Client: How does a helical binder grip a surface where small hydrophobic patches lie among charged side chains and exposed backbone? The target is a DUF1840 domain-containing protein from Gammaproteobacteria.

Target sequence: MVTFKTNSHRNIDMFTGDAHAMLKLMGLSTTVPSALRAEDVPAALERLQQAIENIQTPPQTMEPDEAEEEGDEADKPIALKTRAEPLIGLLATAARANEHVIWE

Starting binder: SAWARRLRAAVRRFVRAVRESPEDIEANRRAFEAAEAVVGERGKSEALRVLRASEGDEDLEWAYLETRAKYKRLEREYEERQ

In silico complex, binder last:
């Protein structure tokens, strides 16, 4: 269990696997506990949102037939977006308030 | 205020201790606990607000949060080796 915190928002708890996935999508290390400086929060939020959108639209390749490795066991894009929504809310609040974010 | 001065001093001591001697888990724990005691007198939100209002080139709020995260990682690593 990993808990994301900022001063002006309720805590957001998620399973460690989900937290690591979100951190990777934000372009951050999966080291826990860690922190994100307030000035970097808007860019991390944007990276998370863009990454979720990109997962729903896989990059085109010259060989589309090679994309069949997207089996039923892969993360479902809609479920990932739903799991990310609480964290997106916290990051948006921190960005508006110019607050650091921590997770532990 | 007197509390704000005590808070900043305790946080500076904690930050310095971990930066200079990260391997000394017992000294770092004492400094952490001393800082958390002062934080607890008026609560985390008020403490962070006071640390955020520090003037000059010092970003004491960030230094505190970053150091707290580092201390927690060091504490966990120490306990895993026991």
């Amino acid at each position: 269990m990993v808990t994301f915190k900022t001063n002006s928002h309720r805590n957001i708890d998620m399973f460690t696997g989900d937290a690591h996935a979100m951190l990777k999508l934000m372009g951050l290390s999966t080291t826990v506990p860690s922190a994100l400086r307030a000035e970097d929060v808007p860019a991390a939020l944007e990276r998370l949102q863009q990454a979720i959108e990109n997962i729903q639209t896989p990059p085109q390749t010259m060989e589309p037939d090679e994309a069949e490795e997207e089996g039923d066991e892969a993360d479902k894009p809609i479920a990932l977006k739903t799991r990310a929504e609480p964290l997106i809310g916290l990051l948006a609040t921190a960005a508006r308030a110019n607050e650091h974010v921590i997770w532990e | 205020s007197a509390w704000a001065r005590r808070l900043r001093a305790a946080v500076r001591r904690f930050v310095r201790a971990v930066r200079e001697s990260p391997e000394d888990i017992e000294a770092n724990r004492r400094a952490f606990e001393a800082a958390e005691a002062v934080v607890g007198e008026r609560g985390k939100s008020e403490a962070l607000r006071v640390l955020r209002a520090s003037e000059g080139d010092e970003d004491l709020e960030w230094a505190y949060l970053e150091t707290r995260a580092k201390y927690k990682r060091l504490e966990r690593e120490y306990e895993e080796r026991q």

Consultant: It has to cover the nonpolar patches while giving nearby polar groups partners. Every structure and outcome here is computed, with the interface judged from predictions and nothing measured.

Client: Take K44→R/A63→D. The binder's K44, in helix 3, sits near the like-charged target K5, while A63, in helix 4, has no steady contact.

Consultant: The pair is computed to be strongly favorable and becomes the best design so far. R44 grazes target I102, and D63 makes no lasting contact. Repulsion from K5 may ease, but arginine is still positive, and neither mutation is isolated.

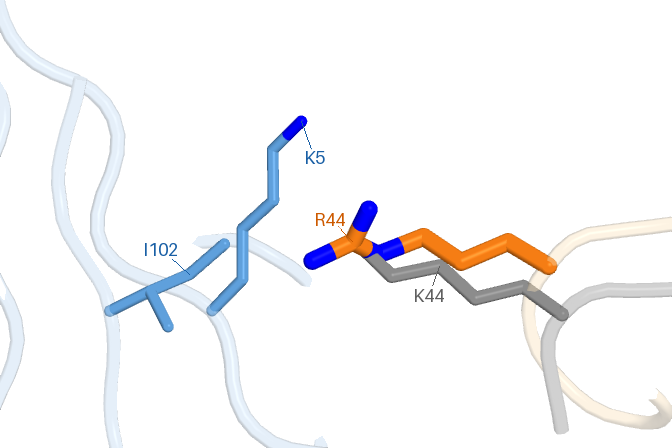
K44→R beside target K5 and I102, with the old side chain gray, the new one orange and target residues blue. Only one of the repeated predictions is pictured each time, with dashes for its possible hydrogen bonds; the text follows the consensus of the predictions, so the two can differ.

Client: What about R52→K/E61→R? R52, in helix 3, hydrogen-bonds to the backbone of target A97 and N98; E61, in helix 4, rests against target H100.

Consultant: That is computed to be highly unfavorable, leaving no reliable binding pose. Lysine lacks arginine's branched array of hydrogen-bond donors, and position 61 reverses charge; either could matter.

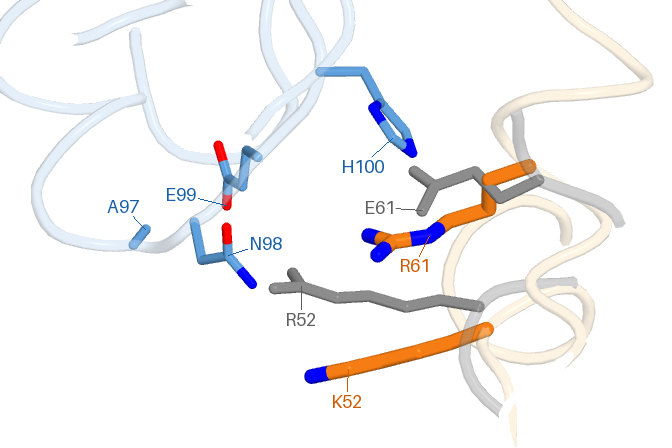
R52→K/E61→R overlaid on the earlier pose, with target A97, N98, E99 and H100.

Client: And E61→F alone, at that H100 contact?

Consultant: Also computed to be very unfavorable, with the binder's placement uncertain. A ring can stack on histidine, but this spot may prefer glutamate's charge or flexibility.

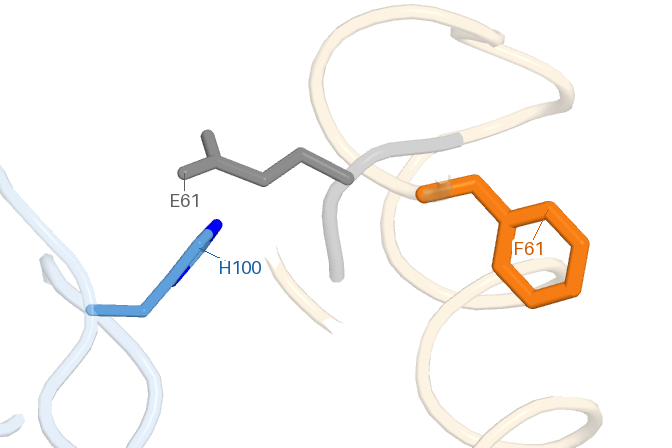
E61→F overlaid on the earlier pose, near target H100.

Client: Consider S45→Q/W62→F. S45, in helix 3, just brushes target N7. W62, in helix 4, lies against target A35, L36, R37 and H100.

Consultant: The computed effect is sharply unfavorable, and no dependable complex emerges. Phenylalanine may cover too little of that patch, though the longer glutamine could contribute.

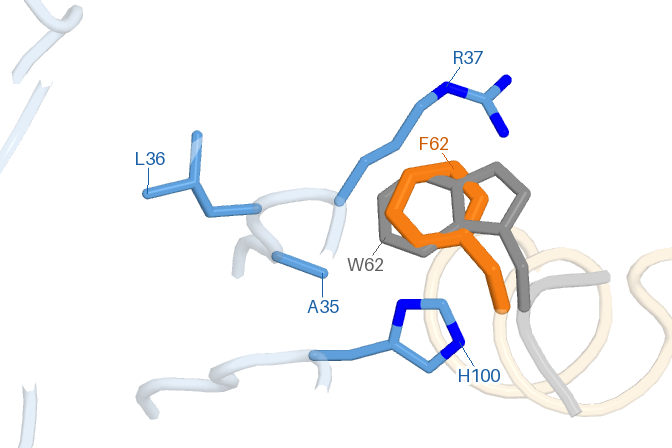
W62→F with target A35, L36, R37 and H100.

Client: Suppose it is W62→F/A69→L? A69, also in helix 4, nestles against target P33 and S34.

Consultant: This candidate is computed to be strongly unfavorable too, without a trustworthy pose. Leucine may crowd a close approach, but the tryptophan is lost at the same time.

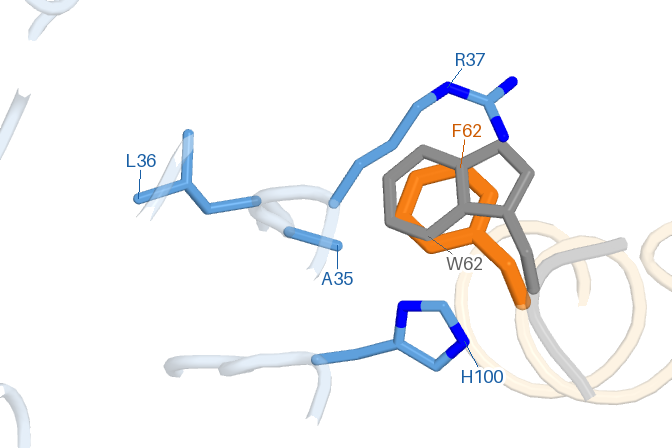
W62→F against target A35, L36, R37 and H100.

Client: How does R68→Y fare? That helix 4 arginine forms a salt bridge with target E104.

Consultant: It is computed to be favorable, and joins the best design so far. Y68 lies against E104. An exposed salt bridge often gains little because water competes for both charges, so a broad ring with a polar tip may serve better.

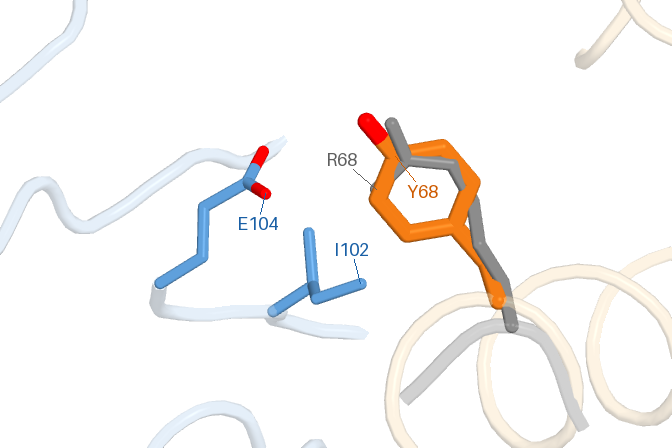
R68→Y with target I102 and E104.

Client: What of R73→T/R76→M, further along helix 4? R73 lies across target T31, V32 and P33, hydrogen-bonding to the P33 backbone. R76 bonds to the V32 backbone.

Consultant: Together they are computed to be heavily unfavorable, and the docking becomes unreliable. Threonine is probably too short to reach the backbone carbonyls, and methionine's side chain cannot donate a hydrogen bond.

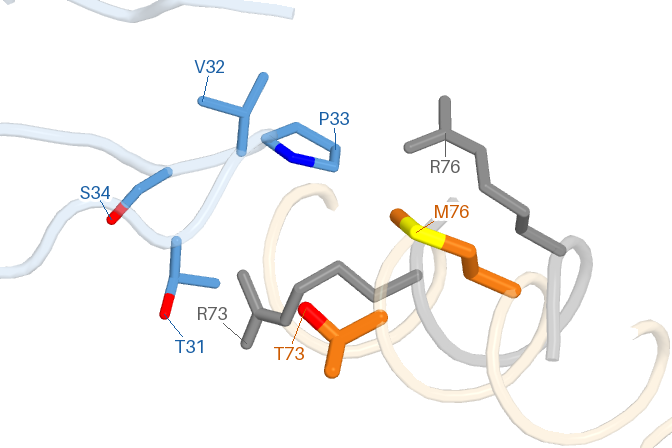
R73→T/R76→M with target T31, V32, P33 and S34.

Client: Then E61→L/Y68→I, replacing the residues against target H100 and E104?

Consultant: A large unfavorable change is computed, with no credible pose. Both replacements lack polar groups, so added hydrophobicity apparently isn't enough, although their effects can't be separated.

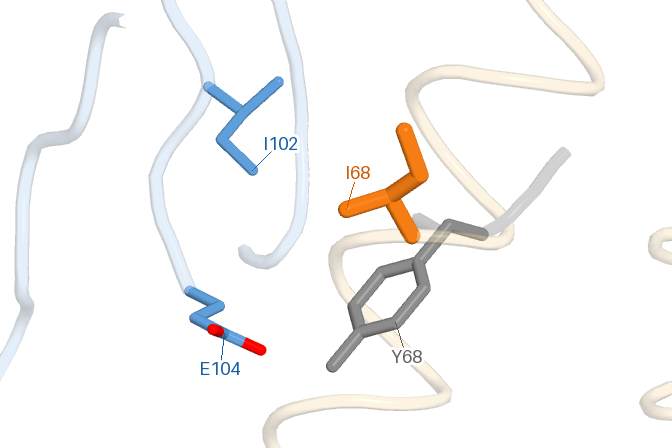
Y68→I with target I102 and E104.

Client: And A69→E/R73→L? Both original residues touch target P33, and R73 bonds to its backbone.

Consultant: Those are computed to be very unfavorable; the binder has no settled position. Glutamate may force bulk and charge into a tight spot, while leucine gives up the hydrogen bond.

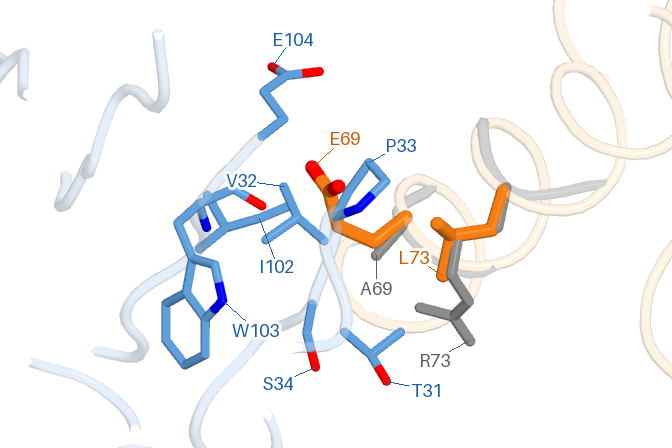
A69→E/R73→L overlaid on the earlier pose, with target T31 to S34 and I102 to E104.

Client: What happens with S45→D/R52→Q? In the best design so far, S45 hydrogen-bonds to target N7 through backbone and side chain, and R52 bonds to the backbone of target A97 and N98.

Consultant: They are computed to be strongly unfavorable. A pose survives, but D45 has no steady contact, Q52 only skims N98, and the binder's R44 sits near the positive target K5. Losing helix 3's hydrogen bonds is the likely cost.

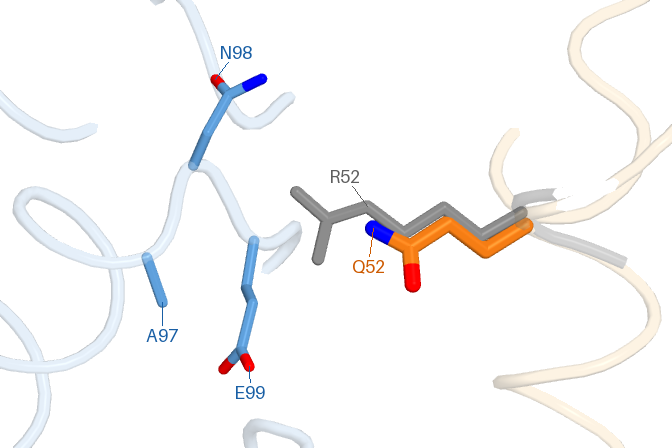
R52→Q with target A97, N98 and E99.

Client: How about R73→P alone, where arginine covers target T31 to P33?

Consultant: The computed result is highly unfavorable, with no believable arrangement. Proline removes the hydrogen-bond donor and may also bend helix 4.

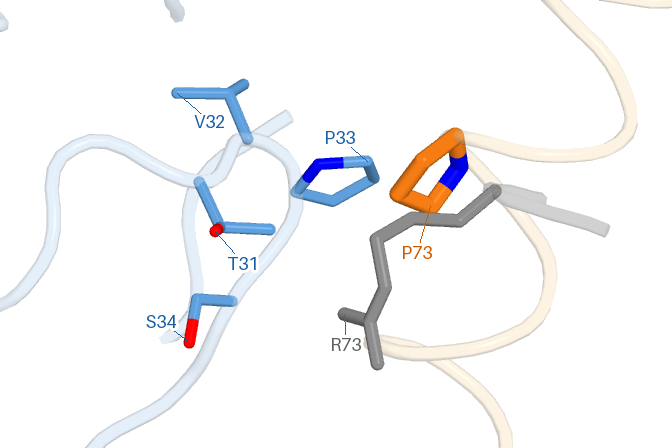
R73→P with target T31, V32, P33 and S34.

Client: Take R49→Y/A69→P. R49, in helix 3, lightly touches target N7, and A69 meets target P33 and S34.

Consultant: This pair is computed to be severely unfavorable and can't be placed reliably. Proline lacks the backbone NH that a helix needs, which may distort the binding face. The tyrosine's share is unknown.

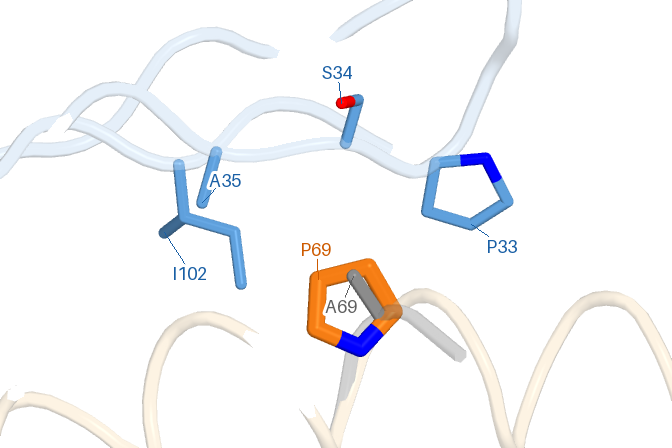
A69→P overlaid on the earlier pose, with target P33, S34, A35 and I102.

Client: And W62→N, on the patch formed by target A35, L36, R37 and H100?

Consultant: By itself it is computed to be very unfavorable, and the pose is left in doubt. A small polar amide probably can't replace the indole's broad surface.

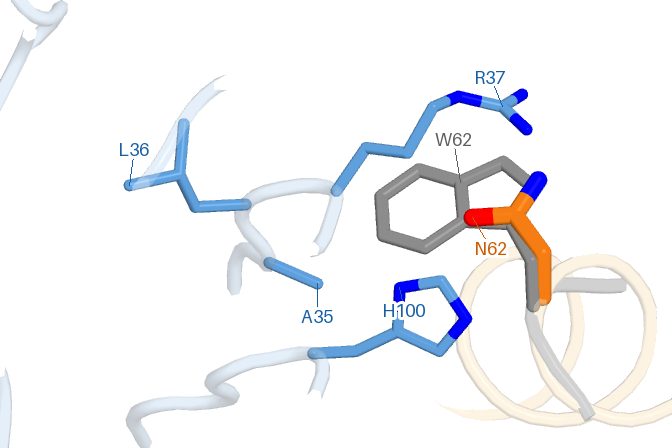
W62→N overlaid on the earlier pose, with target A35, L36, R37 and H100.

Client: What about L65→E/R73→E? L65, in helix 4, presses on target H100 and I102, while R73 bonds to the target's P33 backbone.

Consultant: Strongly unfavorable is the computed verdict, with no convincing complex. One carboxylate would face hydrophobic I102, and the other a carbonyl it cannot donate to. Either might be costly.

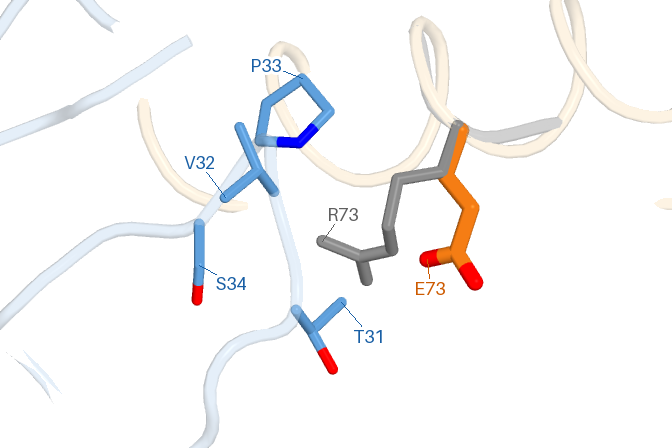
R73→E overlaid on the earlier pose, with target T31, V32, P33 and S34.

Client: Suppose W62→Q/A69→Q, changing the contacts with target A35 to R37 and H100, and with P33 and S34?

Consultant: The candidate is computed to be highly unfavorable, its orientation unresolved. Glutamine may be too slender for position 62 and too long for 69.

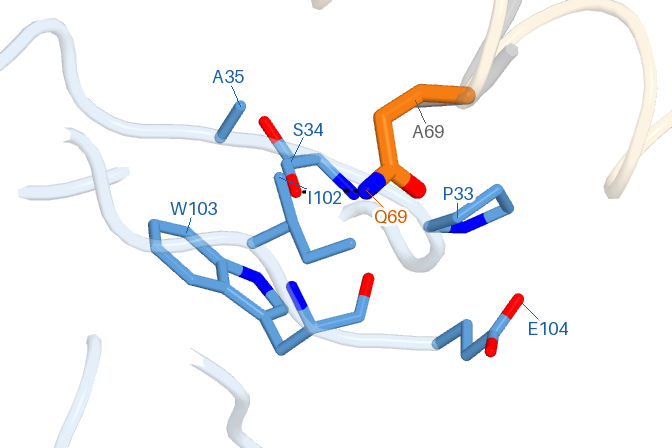
A69→Q with target P33 to A35 and I102 to E104.

Client: What does W62→F do alone, at that same patch around target L36 and H100?

Consultant: It is computed to be strongly unfavorable, again without a dependable pose. So this mutation could account for both earlier losses that included it. An aromatic ring seems insufficient; tryptophan's size or its NH may matter.

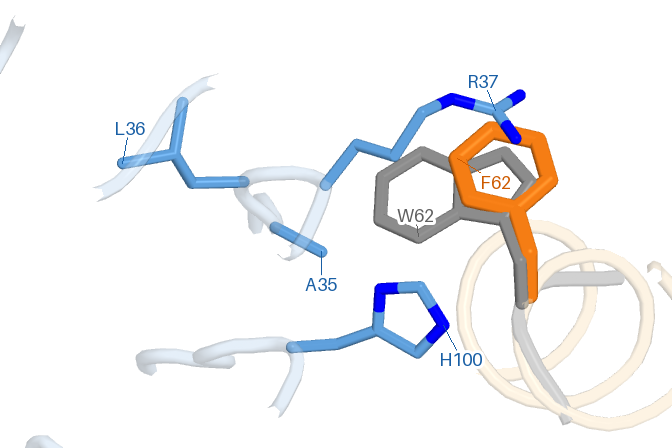
W62→F overlaid on the earlier pose, with target A35, L36, R37 and H100.

Client: And R44→N/L65→F? R44 brushes target K5 and I102, and L65 sits against target H100 and I102.

Consultant: A steeply unfavorable effect is computed, and the binding geometry is uncertain. Phenylalanine may fit poorly in leucine's space, though shortening residue 44 could also contribute.

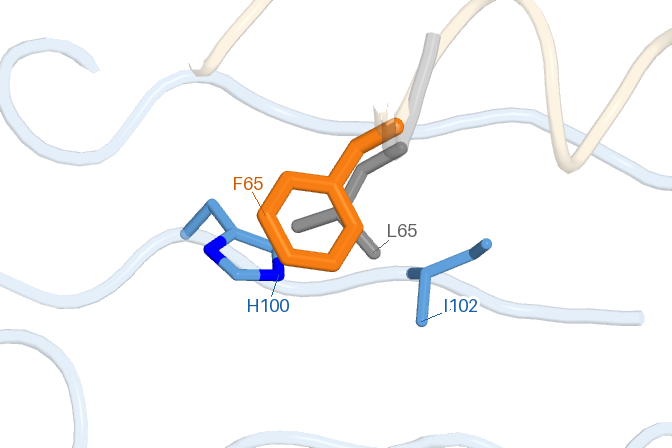
L65→F with target H100 and I102.

Client: Consider W3→F/A27→E, in the binder's helices 1 and 2. Neither original residue makes steady contact with the target.

Consultant: These are computed to be favorable, and both enter the best design so far. Neither new residue engages the target, and the binder's R44 lies near the like-charged target K5, so the contacts don't explain the gain.

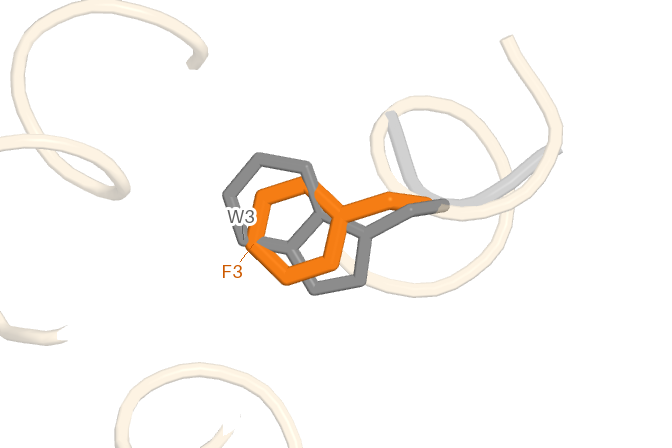
W3→F, with no target residue close enough to be drawn.

Client: How about A69→S, against target P33 and S34?

Consultant: Small as it is, the mutation is computed to be very unfavorable, leaving no reliable placement. The hydroxyl may be poorly accommodated in this close contact, and serine also favors helices less than alanine does.

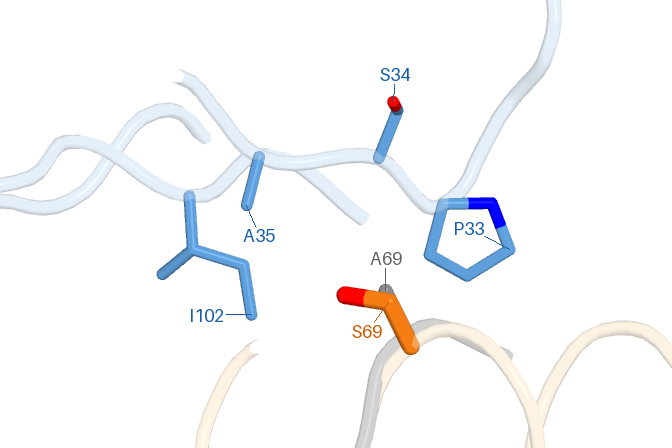
A69→S overlaid on the earlier pose, with target P33, S34, A35 and I102.

Client: Which design comes out best overall?

Consultant: The one carrying W3→F/A27→E/K44→R/A63→D/R68→Y. It is computed to be far more favorable than the start, with a confidently predicted interface. There, Y68 rests on target I102 and E104 and hydrogen-bonds to E104, while the binder's L48 lies against target N7.

Final sequence: SAFARRLRAAVRRFVRAVRESPEDIEENRRAFEAAEAVVGERGRSEALRVLRASEGDEDLEWDYLETYAKYKRLEREYEERQ

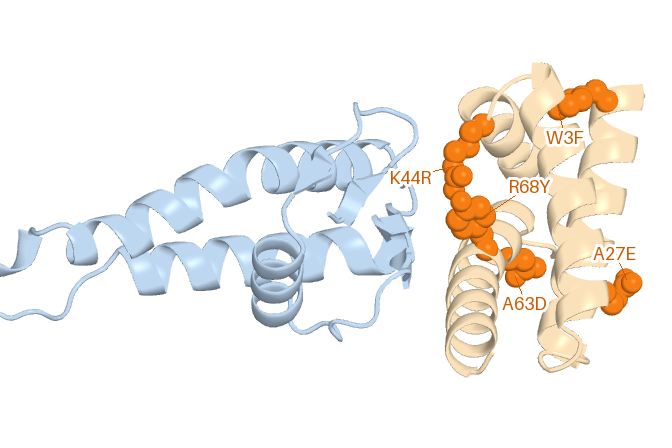
The whole final complex, with the target pale blue, the binder pale orange and side chains that differ from the start as orange spheres.

Client: So what does this target want from a binder?

Consultant: The predictions favor a closely fitted helix 4: tryptophan at 62 over target A35, L36, R37 and H100, alanine at 69 against P33 and S34, glutamate at 61 beside H100, and tyrosine at 68 on I102 and E104. Leucine at 65 appears to suit H100 and I102, though it only changes in pairs.

Around that core, they favor keeping hydrogen-bond donors: the binder's R73 and R76 for the target backbone at P33 and V32, R52 for the backbone at A97 and N98, and S45 for N7. Evidence for the last three also comes from paired mutations. The binder's D59 salt bridge with target R37 and its K72 contact with P33 remain, but are untested.

They disfavor shrinking W62, replacing A69 even with serine, trading E61 for a hydrophobic residue, putting proline in helix 4, and removing the arginines that reach the target's backbone.